# A helical minibinder on the strands and loops of a Rieske protein

The binder covered a patch of strands and adjoining loops on a Rieske 2Fe-2S domain-containing protein from Actinomycetes. The patch had a hydrophobic middle, bordered by acidic side chains and accessible backbone groups. All structures and changes in binding described here were computed, and none was measured.

Target: MRDRVVVGRSADLADGDRLVVDVDGTEIGVFRIGGELYAYGNYCVHAGGPVCQGMIINRVVERLDADGRSLGDAFSDDVHIVCPWHGYEYDLRTGAHPGDPRVRLRDYRVFEQGGEIVVEL

Starting binder, 66 residues: GAEEQAERDRRAYRRIAKEYRPFFRNLLEAGRLRTLRNVFKDQALKAGVEDTSEEAFDIFIELLRQ

Backbone model:
């Protein structure tokens, strides 16, 4: 038996944005990235900081030519959240720390139904 | 020209440092320079900055300290 809680309306969460809600005593961040929804507990694995209140960034990579010379910096398709306490980064599509995938945020199933955003506990 | 772009870049560094100062200062205090650089590059590229080199990052760090 799983609890489903409506946490917002689809129209109120734009791509690249988040909402952070208290769901029965658990703070959960819901993110729309590339049109898809992802939900994580607002608890950074490092020290418990409010990771879902952090900055959402696109990972920047250095492009190189065939000779290894820099063509400058450019955005990758990877989107990370950066915890505001100590700067731990997590991939928003997987919840995993990119340097060690065993370090990951607690995730929740999230979906849209009838114009509403629903989180499954 | 190149000088006009450099001036626009410098204005963007200052704006980014001011707008997100508490966040950047937390990372600086925690010694998370790699992550600080990642966030700086993300914000700078979004602002149309062309120079995100190590020298630009050093300038940005000095703005945060100041």
């Amino acid at each position: 038996m799983r609890d489903r809680v409506v946490v917002g309306r689809s129209a109120d969460l734009a791509d690249g944005d988040r909402l952070v809600v208290d769901v029965d005593g658990t703070e959960i961040g819901v993110f729309r990235i590339g049109g898809e929804l992802y939900a994580y507990g607002n608890y950074c694995v490092h020290a418990g900081g409010p990771v879902c209140q952090g900055m959402i960034i696109n990972r920047v990579v250095e492009r190189l030519d065939a000779d290894g010379r820099s063509l400058g910096d450019a955005f990758s398709d990877d989107v990370h959240i950066v915890c505001p306490w100590h700067g731990y980064e997590y991939d928003l599509r997987t919840g995993a720390h990119p340097g060690d995938p065993r370090v990951r945020l607690r995730d929740y199933r999230v979906f849209e139904q009838g114009g509403e955003i629903v989180v499954e506990l | 020209g190149a000088e006009e772009q450099a001036e626009r870049d410098r204005r963007a560094y200052r704006r980014i440092a001011k707008e997100y100062r508490p966040f950047f200062r937390n990372l600086l205090e925690a010694g998370r320079l790699r992550t600080l650089r990642n966030v700086f590059k993300d914000q700078a590229l979004k602002a149309g900055v062309e120079d995100t080199s190590e020298e630009a990052f050093d300038i940005f760090i000095e703005l945060l300290r100041q």

The binder's first helix lay over target M55 and the stretch from V82 to G87, while its second reached across I57, V60, D73, F75 and E89. Each round was built on, and compared with, the best design so far, called the parent.

## The second helix over I57 and F75

Round 1, D to L at position 42, was predicted to weaken binding. Binder D42 had rested against target I57 and F75 and hydrogen bonded to the backbone of N58. Leucine could not supply that bond, a possible cost, but the variant had no reliable pose to inspect.

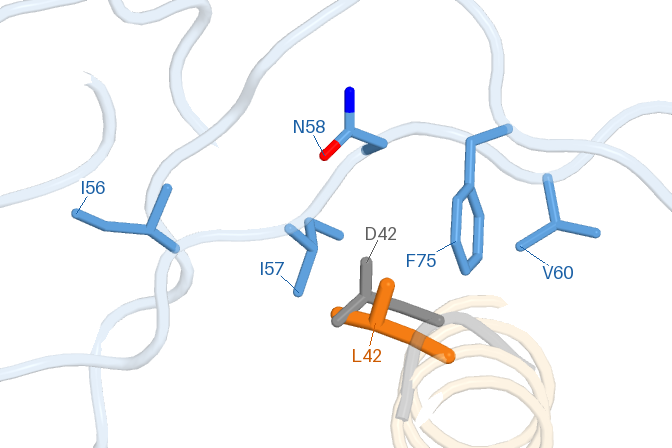
D to L at position 42 beside target I57, N58 and F75, with the old side chain gray, the new one orange and target residues blue. Only one of the repeated predictions is pictured each time, with dashes for its possible hydrogen bonds; the text counts only contacts that most of the models share.

Round 2 combined K to N at position 41 with Q to V at position 43, and badly underperformed in silico. Binder K41 had lain along target V60 and formed a salt bridge with D73, while Q43 touched M55. Losing the charge pair may have mattered, though the pose was uncertain and neither replacement was tested alone.

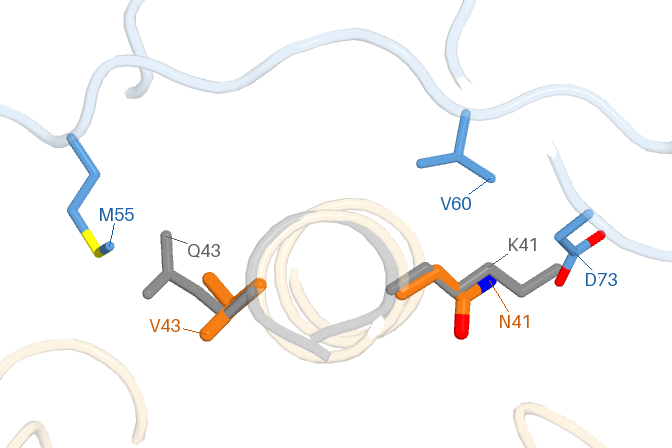
K to N at position 41 and Q to V at position 43, overlaid on the earlier pose near target M55, V60 and D73.

In round 3, V to F at position 39 was predicted to diminish binding sharply. The binder's valine had nestled among target M55, I57 and V82. No dependable pose emerged, but a phenyl ring was probably too large for that space.

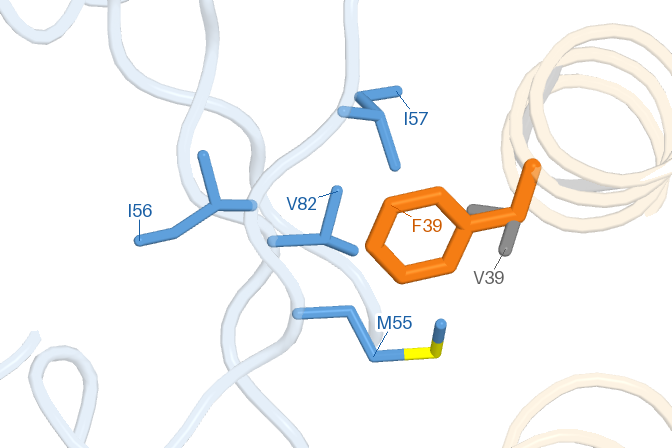
V to F at position 39, overlaid on the earlier pose among target M55, I57 and V82.

Round 4, D to Y at position 42, was predicted to strengthen binding. Tyrosine kept the contacts with target I57 and F75 and leaned against N58 in place of the backbone hydrogen bond. Elsewhere, binder T35, V39 and K46 lost touch with target G87, V82 and F75, respectively. The hydrogen bond was evidently dispensable, and a broad ring may have covered this ridge better than aspartate or leucine. This variant became the parent.

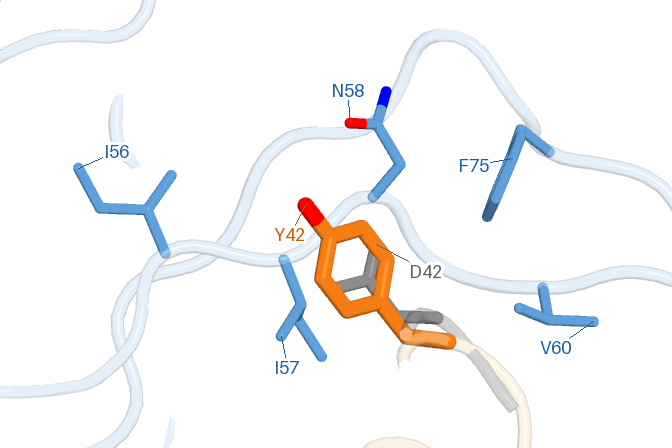
D to Y at position 42 beside target I57, N58 and F75.

## The H86 loop and the patch around M55

Round 5 paired L to Q at position 27 with A to L at position 30, and predicted binding fell steeply. Binder L27 had covered target G87, and A30 had sat against H86. Glutamine added polarity and leucine added bulk, either of which might have disturbed a close fit. Without a trustworthy pose, the cause remained open.

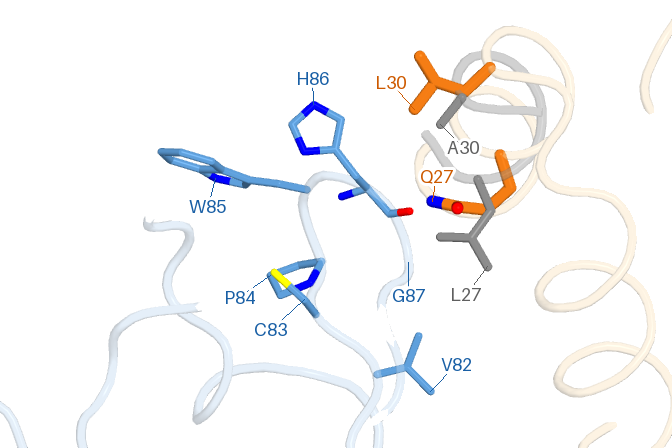
L to Q at position 27 and A to L at position 30 near target H86 and G87.

V to I at position 39, in round 6, underperformed in silico. The parent's valine touched only target M55, whereas isoleucine also reached I57 and V82. Binder K46 regained target F75, but Q43 lost M55. As with phenylalanine, the extra volume may have been hard to accommodate, even though it brought more contacts.

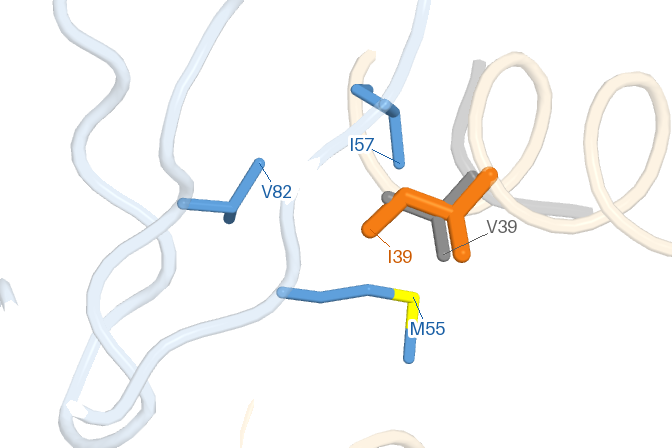
V to I at position 39 among target M55, I57 and V82.

Round 7 tried F to H at position 23, which was predicted to weaken binding greatly. The binder's phenylalanine had spanned target M55, V82 and P84, and histidine retained only M55. Binder Q43 also lost M55, and gains at N38 and K46 did not compensate. The smaller, more polar ring seemed a poor cover for this hydrophobic patch.

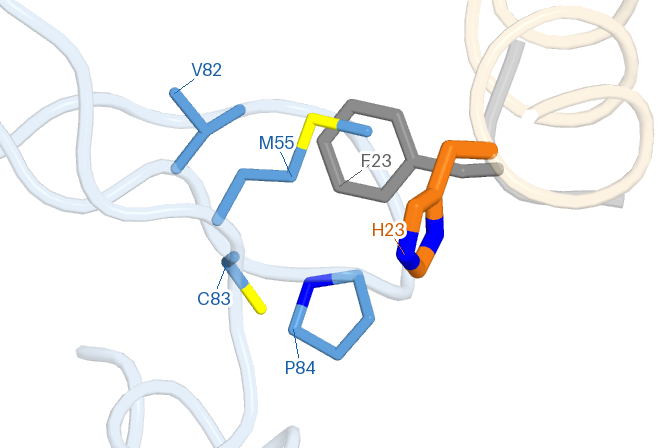
F to H at position 23 beside target M55, V82 and P84.

Round 8 made two replacements, Y to H at position 20 and Q to M at position 43, and outperformed the parent in silico. Histidine only grazed target M55, where tyrosine had packed firmly, while methionine kept glutamine's contact with that residue. Binder V39 lost M55, N38 gained a hydrogen bond to the target's V60 backbone, and K46 met F75 again. Methionine against methionine was a plausible nonpolar match, but the credit could not be divided. Both replacements joined Y42 in the new parent.

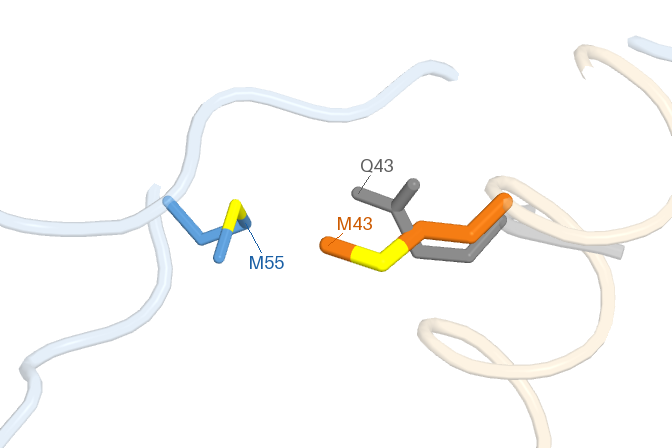
Q to M at position 43 beside target M55.

Round 9, L to E at position 27 with K to R at position 46, was predicted to diminish binding severely. Binder L27 had lain on target G87 and K46 on F75, and the variant could not be placed with confidence. Arginine preserved the charge, whereas glutamate risked burying a carboxylate against backbone. That made position 27 the likelier culprit, although it was never changed alone.

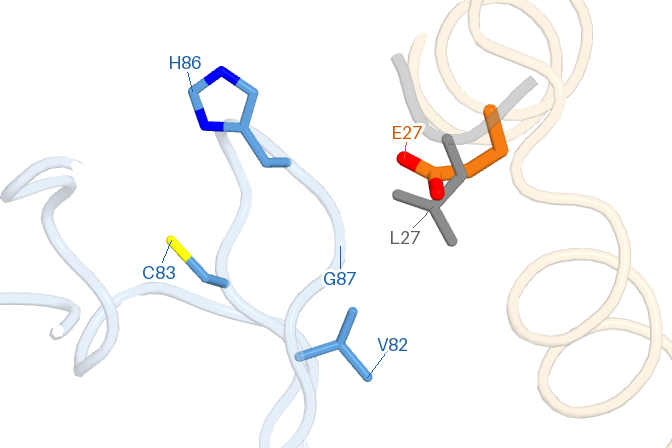
L to E at position 27 near target V82, H86 and G87.

## The strands around V60

In round 10, N to H at position 38 was predicted to weaken binding. The binder's asparagine had touched target R59 and hydrogen bonded to the V60 backbone. Histidine kept both, added packing on I57 and V60, and bonded to E89, while binder T35 lost its own bond to E89. The contacts did not readily explain the decline.

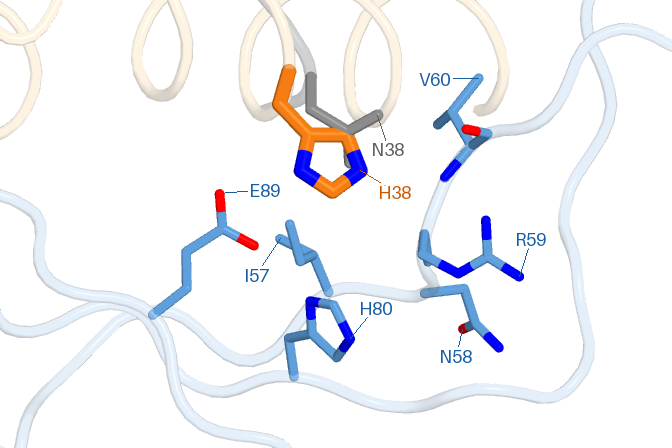
N to H at position 38 among target I57, R59, V60 and E89.

F to Q at position 23 and Y to I at position 42 came together in round 11, and underperformed heavily in silico. The pair removed the binder's rings from both the target's M55, V82 and P84 patch and its I57, N58 and F75 ridge. No credible pose remained. Either loss could have contributed, given the earlier results with histidine at 23 and leucine at 42.

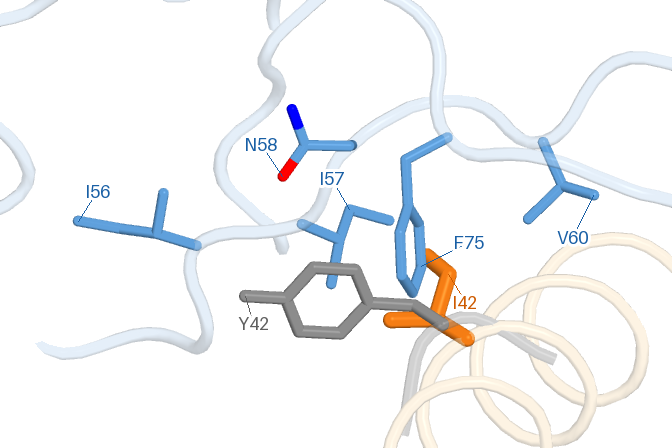
Y to I at position 42 beside target I57, N58 and F75.

## The rim at M55, P84 and Y88

Round 12, H to N at position 20, left predicted binding essentially unchanged. Both binder side chains merely brushed target M55, suggesting that histidine supplied little there that asparagine could not. The parent kept H20.

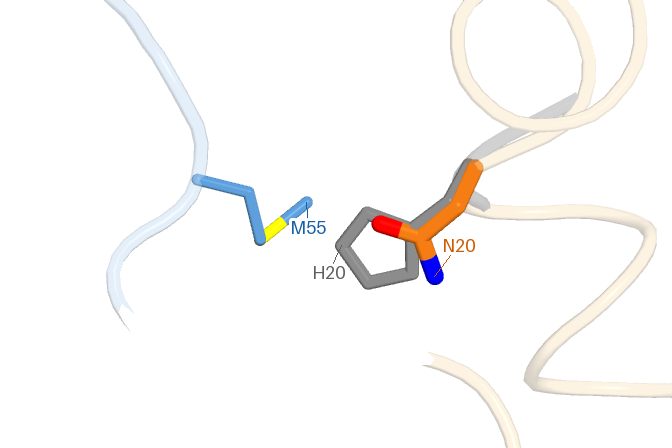
H to N at position 20 near target M55.

Round 13 combined H to F at position 20 with N to G at position 26, and was predicted to weaken binding markedly. Phenylalanine packed against target M55, but glycine gave up the hydrogen bond from binder N26 to the P84 backbone, and binder F23 slipped off P84 too. Glycine also tends to destabilize helices, so it was a reasonable suspect, though its effect was not isolated.

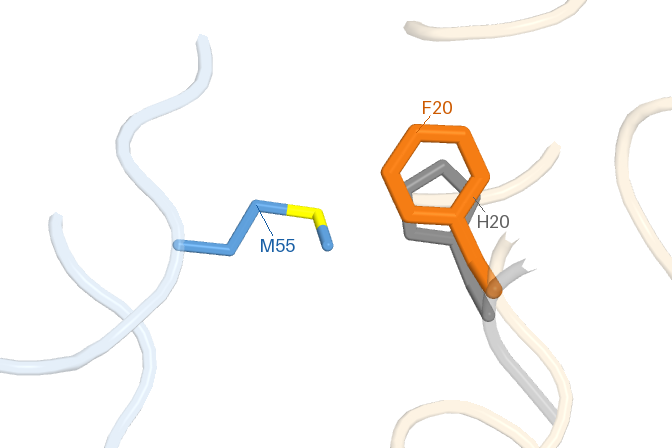
H to F at position 20 near target M55.

With R to G at position 32, round 14 fell far below the parent in silico. The arginine, in a binder loop, had lain against target Y88, and glycine made no lasting contact. Binder N26 lost its bond to the target's P84 backbone, although T35 gained one to that of G87. Arginine may have steadied this whole edge, and glycine may also have loosened the loop.

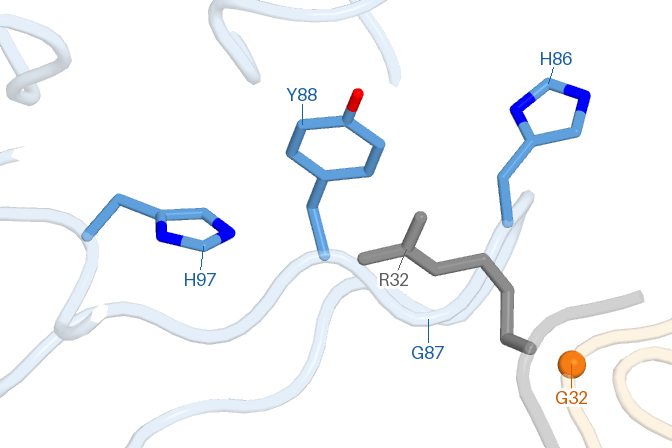
R to G at position 32 near target H86, G87 and Y88.

## The groove between V82 and E89

Round 15, T to I at position 35, was predicted to boost binding. The binder's threonine had touched target V82 and E89 and hydrogen bonded to the latter. Isoleucine gave up that bond, kept both packing contacts and extended to G87, while binder L45 lost target A74. Filling the groove with a nonpolar side chain apparently outweighed the hydrogen bond. I35 was carried into the parent.

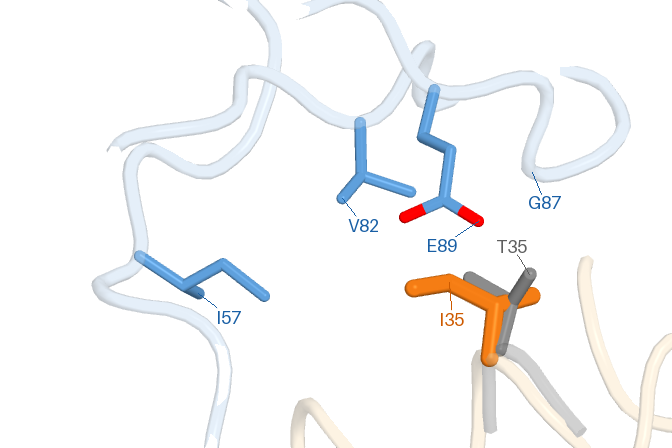
T to I at position 35 among target V82, G87 and E89.

Round 16 tried I to N at position 35, which was predicted to diminish binding. Asparagine hydrogen bonded to target E89 and the G87 backbone but no longer reached V82. Binder N38 shifted from target V60 to E89, L27 picked up H86, and K41 lost its packing on D73. The new bonds probably repaid too little of the cost of shedding water and uncovering V82, and I35 stayed.

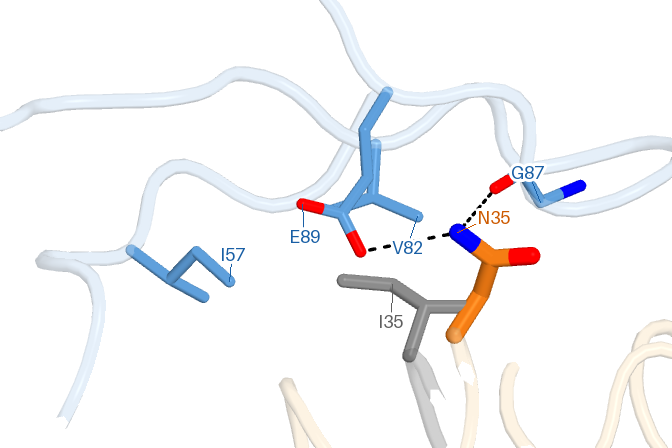
I to N at position 35 among target V82, G87 and E89.

## The whole interface

The best design came from round 15 and carried H20, I35, Y42 and M43. It far outperformed the starting binder in silico, and its interface was predicted with confidence.

Final binder: GAEEQAERDRRAYRRIAKEHRPFFRNLLEAGRLRILRNVFKYMALKAGVEDTSEEAFDIFIELLRQ

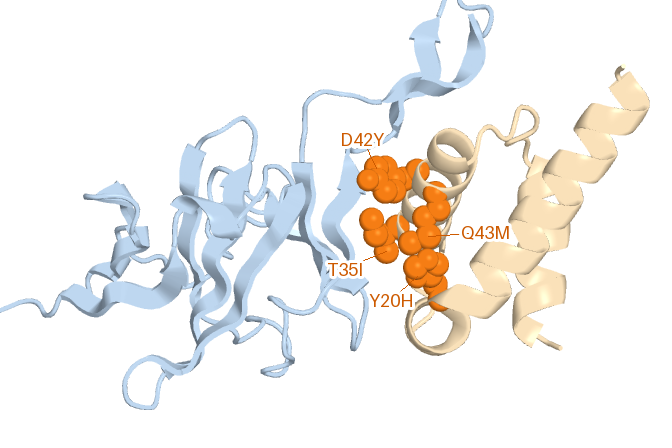
The final complex, with the target pale blue, the binder pale orange and the side chains that differ from the start shown as orange spheres.

The predictions favored nonpolar coverage of the target's middle, with side chains matched in size and shape. On the binder, that meant phenylalanine at 23 over target M55, V82 and P84, isoleucine at 35 in the groove beside V82, a compact valine at 39 against I57, and tyrosine at 42 across I57 and F75. Methionine at 43 was favored alongside histidine at 20, where asparagine served about as well.

Around the rim, the predictions supported keeping binder R32 against target Y88 and N38 at the V60 backbone. They also pointed to binder L27 on target G87, N26 bonded to the P84 backbone and K41 paired with D73, though those were changed only in pairs. They disfavored extra bulk at 39, histidine at 23 or 38, leucine at 42, glycine at 32, and trading the nonpolar packing at 35 for hydrogen bonds.